User: The target is ribosome maturation factor RimM: MKDDSLIIIGRILGAHGIKGELKVLPLTDDPGRYYDLETITLLNGKIQQDYVITNCRLHKTNVLLFVDGVATRNDAEALIGREVGIPRDLAVKLQEDEFFIEELIGLPVYNEGALLGKITDVMQAGGVDVYTITGGPKTYCVPARKIYFKEINVNDRRIDATIPQEILDL
The starting minibinder is: SDSRLIIDGEYIDFDAINAWLVRKLRRVIRRARRSGTAGTRRFRERKEILRKGFFAVLKVIGEQNPSLADRIEEAKREFRELLKQ

This is the structural model for those sequences.
């Protein structure tokens, strides 16, 4: 069974220039998601129409899109006000491995099956994020690496890790 | 907050990261002095957490860039000196 519902990720604000580029207000917290899309659905209530994205770029707080079949300013202006949707299944797939830090605070970390502690902070150091784990006999600071953190399950409120001893001994 | 976790991040600029980490420690020390909490156990624990976090970052950088080993040891030495405050 497939889920036919759409998740709204933006709204068409207008045309950018004269060649049909669409100016999109992103309604997600990650406008960079648009770079991963091949197709979007534009809708206004009951009418839905799919468009293939031919180019995507970020511009200030907006997303600029070229799509097949929209080649003039008039074409783009006819789409003003439409919502931008993608399939729910695609939206879920694209959000895998994306976590808000606040969702991680308080989660227990099991290192090789044994409780190590819980996440109490994340230090964001210019492209390298580090968890602070407390609540056990020691405080640990562990880089956010997939090879260390095998599964982060916010819904089950559990983190499973395999952390090298040399990290634990810092 | 809606800050997002970066998994498997790579450093962008060693000098910028080092400066940011040093600035973070200096800010913690200044706030503790202003609030009269310098010298407390909680302040010492906070500094130790920063040291561990800093060294964890440097470990990632060093694994990715073995040629930075001498600069990393120098950065560790500098950070340890600041921790004495």
Where do they meet?

Model: All structures and binding effects here are computed, not measured. Binder helix 2 lies across target Val128, Cys141 and Pro143, reaching Glu166, Ile167 and Leu170. Helix 1 covers target Met123 and Ala125, while the binder's N-terminal loop runs from target Phe100 to Arg145 and Lys146. This design is our initial reference.

User: What does binder Asp8 to Gly do?

Model: It is predicted to weaken binding. This loop position keeps its backbone hydrogen bond to target Ala144, but glycine gives up the Arg145 salt bridge and the Lys146 contacts. An acid probably suits this basic patch.

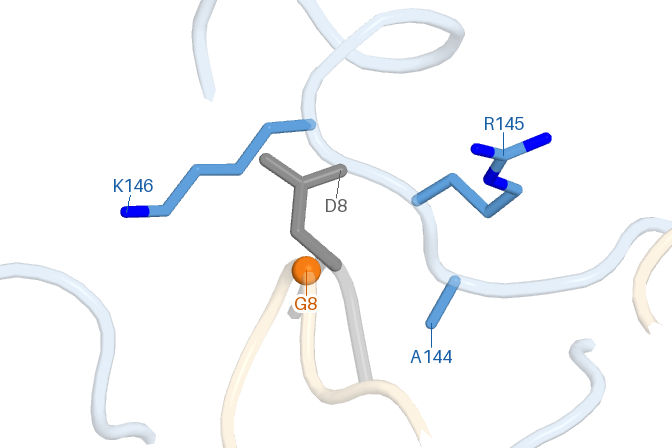
Asp8 to Gly, with the old side chain gray, the new orange, and target Ala144, Arg145 and Lys146 blue. Throughout, dashed lines are the polar contacts of just the one model drawn; some don't hold up in repeat predictions, and the text doesn't count them.

User: And Lys52 to Trp with Glu63 to His?

Model: The pair is predicted to be strongly deleterious, and no reliable binding arrangement emerges. In helix 2, Lys52 hydrogen-bonds to the target's Thr139 backbone and rests against Cys141 and Leu170, whereas Glu63 only grazes target Tyr148. Tryptophan may not fit, but neither mutation is isolated.

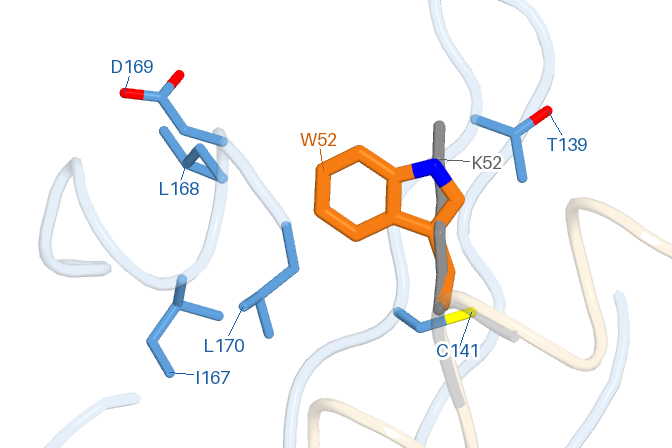
Lys52 to Trp overlaid on the reference pose, near target Thr139, Cys141 and Leu170.

User: What about Val57 to Tyr?

Model: Weaker binding is predicted. Tyrosine keeps this helix 2 position's contacts with target Ala125 and Val128, adding Val130 and a hydrogen bond to the Ala125 backbone. Those gains don't explain the result; the ring may be too bulky.

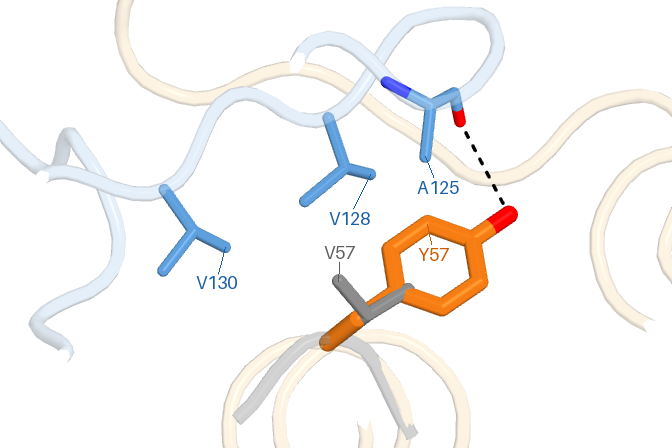
Val57 to Tyr beside target Ala125, Val128 and Val130.

User: Ser1 to His?

Model: This mutation is predicted to be deleterious. At the binder's tip, serine brushes target Glu102 and histidine finds no lasting partner. The cost may be indirect, since binder Arg4 and Leu5 lose some contacts.

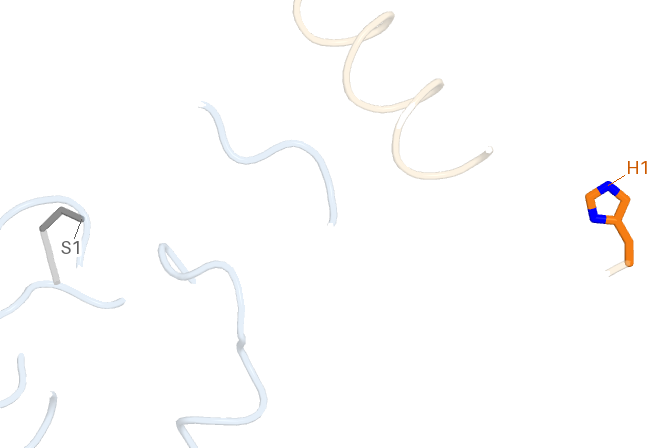
Ser1 to His in close-up.

User: How does Lys59 to His fare?

Model: It is predicted to be neutral. Histidine still leans from helix 2 onto target Glu166 and Ile167, though the Glu166 salt bridge disappears. The binder shifts, bringing its Phe55 onto target Leu170, which may compensate.

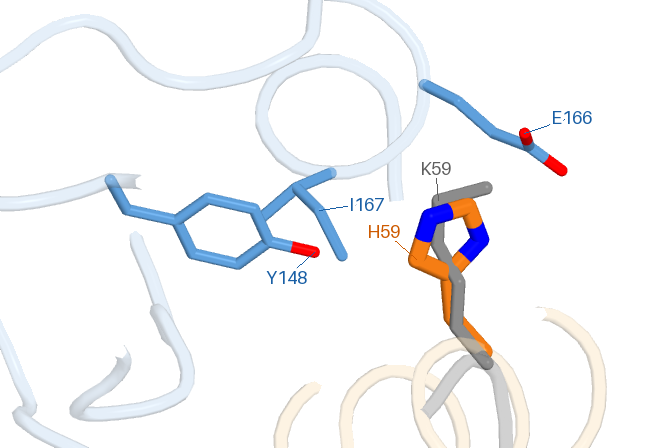
Lys59 to His with target Tyr148, Glu166 and Ile167.

User: Ala56 to Trp together with Val57 to Trp?

Model: Predicted binding is far weaker, and the binder cannot be placed confidently. In the reference, Ala56 sits against target Val130 and Pro143, and Val57 against target Ala125 and Val128. Two large rings probably prevent helix 2 from seating.

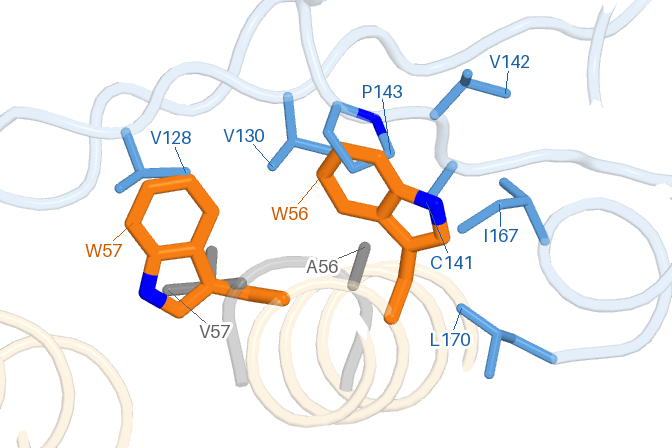
Ala56 to Trp and Val57 to Trp overlaid on the reference pose, near target Val128, Val130 and Pro143.

User: Ile6 to Ser?

Model: Little change in binding is predicted. The binder moves and this loop residue leaves target Gly127 and Asp129, suggesting those contacts are dispensable.

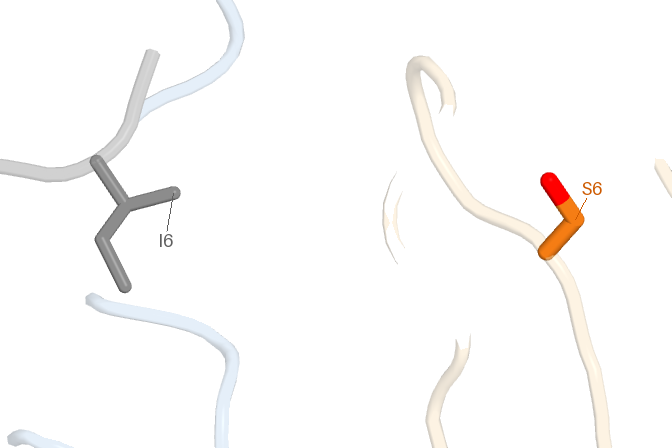
Ile6 to Ser in close-up.

User: What happens with Trp20 to Phe?

Model: The predicted effect is neutral. The smaller ring on helix 1 keeps target Ala125 but loses Met123, so tryptophan's extra reach apparently adds little.

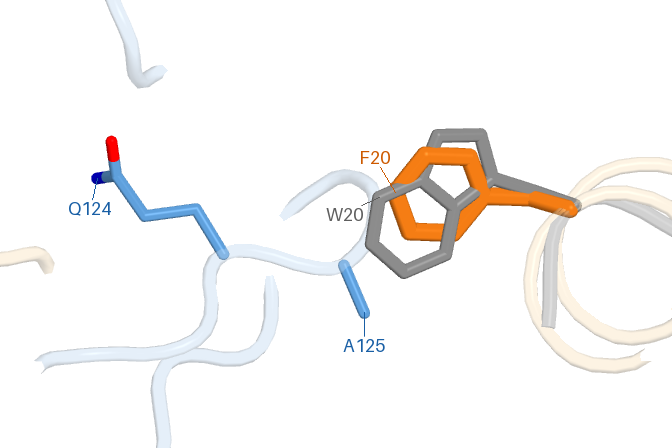
Trp20 to Phe beside target Gln124 and Ala125.

User: And Leu5 to Tyr?

Model: That is predicted to weaken binding. Leucine tucks the loop against target Leu104, Val122 and Tyr131, with a backbone hydrogen bond to Phe99. Tyrosine holds none of these and the pose changes, perhaps because its larger, more polar ring fits this hydrophobic patch poorly.

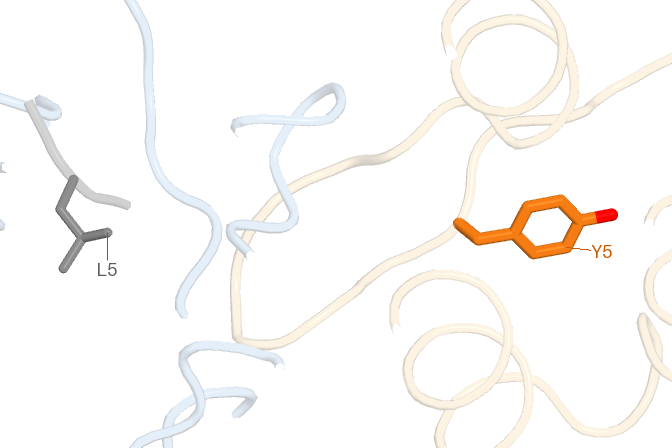
Leu5 to Tyr in close-up.

User: Arg51 to Leu?

Model: A large loss of binding is predicted. Arginine reaches from helix 2 to hydrogen-bond with the backbone of target Leu170, which leucine's side chain cannot do. The binder also shifts, but neutral trials show similar side effects, so the missing bond is the likelier cause.

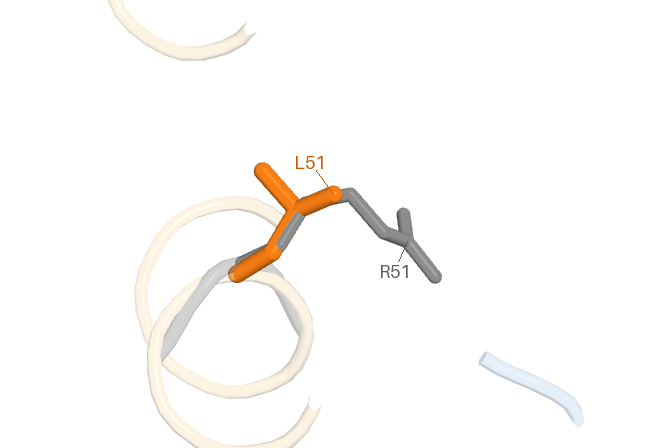
Arg51 to Leu in close-up.

User: What about Tyr11 to Glu?

Model: It is predicted to strengthen binding and becomes the reference. The loop tyrosine only skims target Gly126, and glutamate has no stable partner. The benefit may come from repositioning: binder Ile12 and Ile17 now meet target Val128, and binder Leu21 meets target Ala125, although binder Ser3 and Arg4 lose polar contacts.

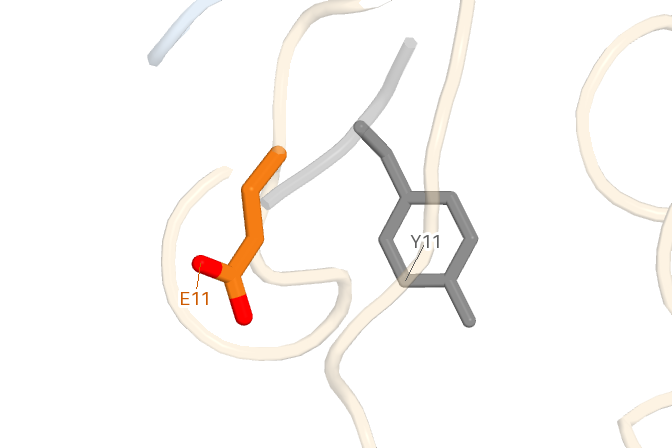
Tyr11 to Glu in close-up.

User: Leu21 to Ile plus Ala56 to Leu?

Model: Together they are predicted to weaken binding greatly, leaving no dependable pose. In the reference, Leu21 touches target Ala125, and Ala56 fits against target Pro143 and Ile167. Crowding at position 56 would agree with the double tryptophan trial, but neither trial changes it alone.

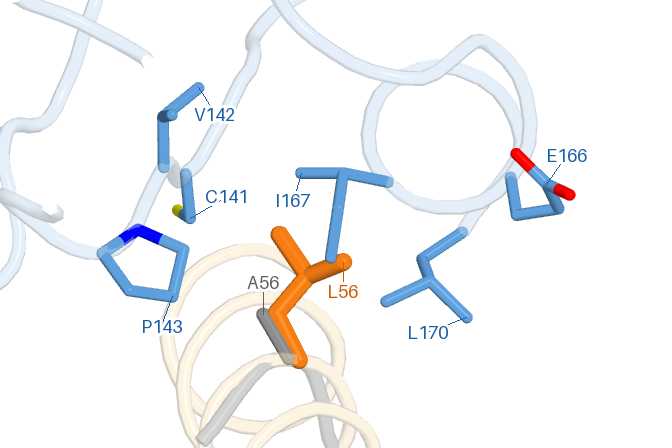
Ala56 to Leu overlaid on the reference pose, near target Cys141, Pro143 and Ile167.

User: Asp8 to Met with Lys52 to Met?

Model: This pair is predicted to be deleterious. In a shifted pose, binder Met8 trades target Arg145 and Lys146 for Val128. Binder Met52 still touches target Thr139 and Cys141, but loses the backbone hydrogen bond and the Leu170 contact. Nonpolar packing seems a poor substitute, though each mutation's share is unknown.

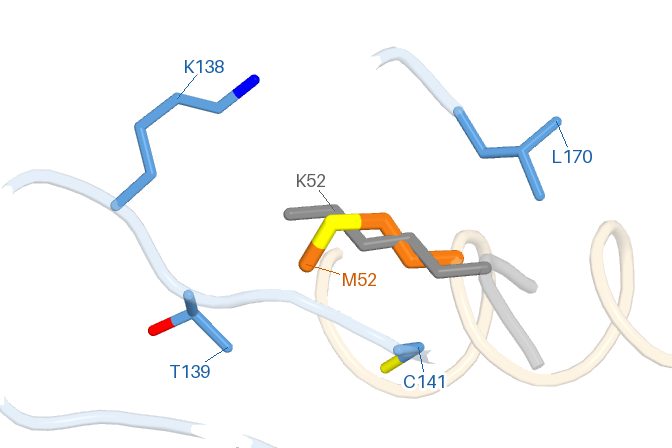
Lys52 to Met among target Lys138, Thr139, Cys141 and Leu170.

User: How does Leu21 to Phe fare?

Model: Stronger binding is predicted, so it joins Glu11 in the reference. Both side chains contact target Ala125, but binder Trp20 gains a hydrogen bond to the target's Gln124 backbone, while binder Ile7 and Asp8 lose some contact. The ring may seat helix 1 more favorably.

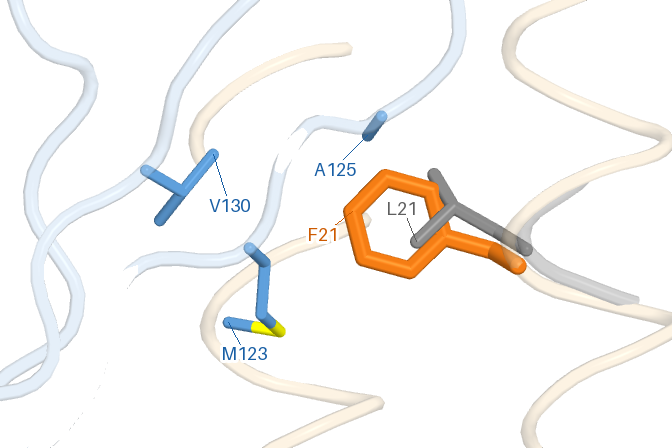
Leu21 to Phe beside target Met123, Ala125 and Val130.

User: Ile17 to Val with Trp20 to Asp?

Model: The combination is predicted to be beneficial, and both helix 1 mutations carry forward. Valine keeps target Gly126 and releases Val128. Aspartate keeps target Ala125, leaves Met123 and Gln124, and hydrogen-bonds to the Gly126 backbone, a natural partner for a carboxylate. Binder Ile7 and Asp8 also regain contacts with target Arg145 and Lys146. Neither mutation can be credited alone.

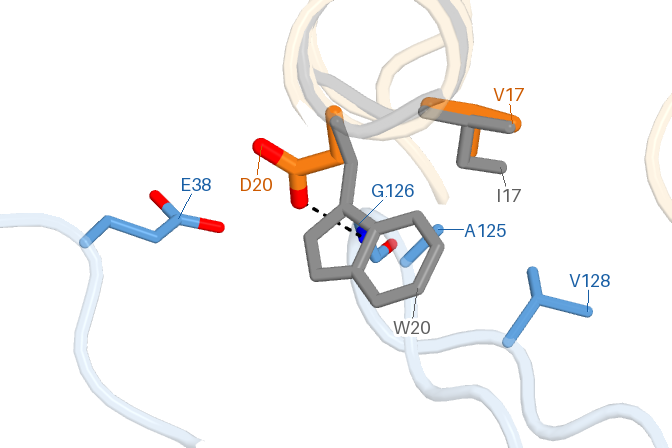
Ile17 to Val and Trp20 to Asp near target Ala125, Gly126 and Val128.

User: And Arg23 to Leu?

Model: Predicted binding is about the same, so the reference stands. Neither side chain at this helix 1 position engages the target consistently.

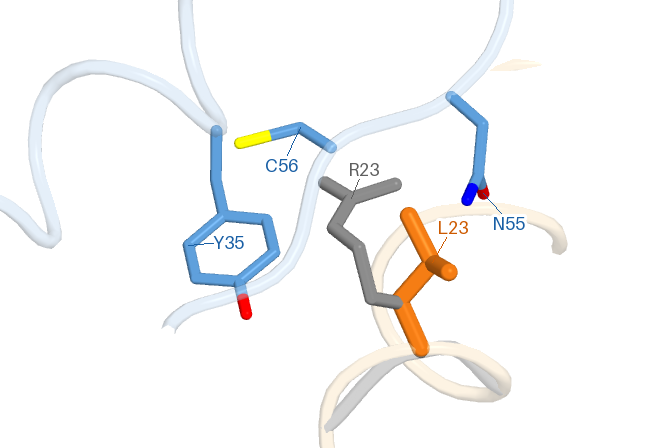
Arg23 to Leu with target Tyr35, Asn55 and Cys56.

User: Which design is best overall?

Model: The one combining Tyr11 to Glu, Ile17 to Val, Trp20 to Asp and Leu21 to Phe. Its interface is confidently modelled, and it is predicted to bind far better than the start: SDSRLIIDGEEIDFDAVNADFVRKLRRVIRRARRSGTAGTRRFRERKEILRKGFFAVLKVIGEQNPSLADRIEEAKREFRELLKQ

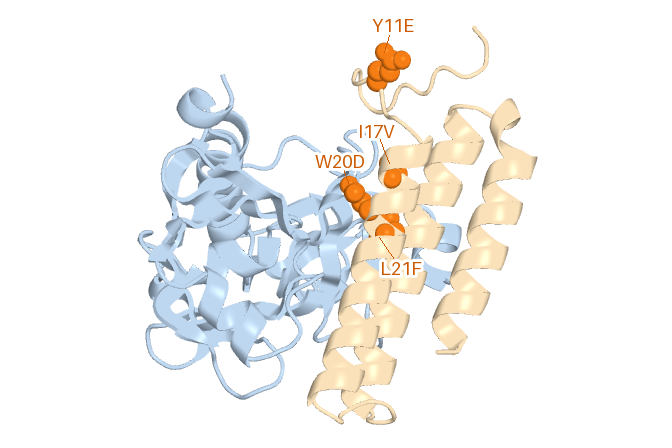
The final complex, with the target pale blue, the binder pale orange and the mutated side chains as orange spheres.

User: What does this target want from a binder?

Model: On helix 2, the predictions favor long hydrogen-bond donors: Arg51 for the target's Leu170 backbone and, less certainly, Lys52 for its Thr139 backbone. Compact Ala56 and Val57 suit the target surface around Pro143 and Val128. In the binder's loop, they favor acidic Asp8 facing target Arg145, and glutamate over tyrosine at 11. On helix 1, they favor aromatic Phe21 against target Ala125, with small Val17 and polar Asp20 together beside target Gly126.

Binder positions 6, 23 and 59 tolerate the substitutions tried. The predictions argue against bulk around 56 and 57, against stripping the polar groups from 8, 51 and probably 52, and, in the starting pose, against histidine at 1 or tyrosine at 5.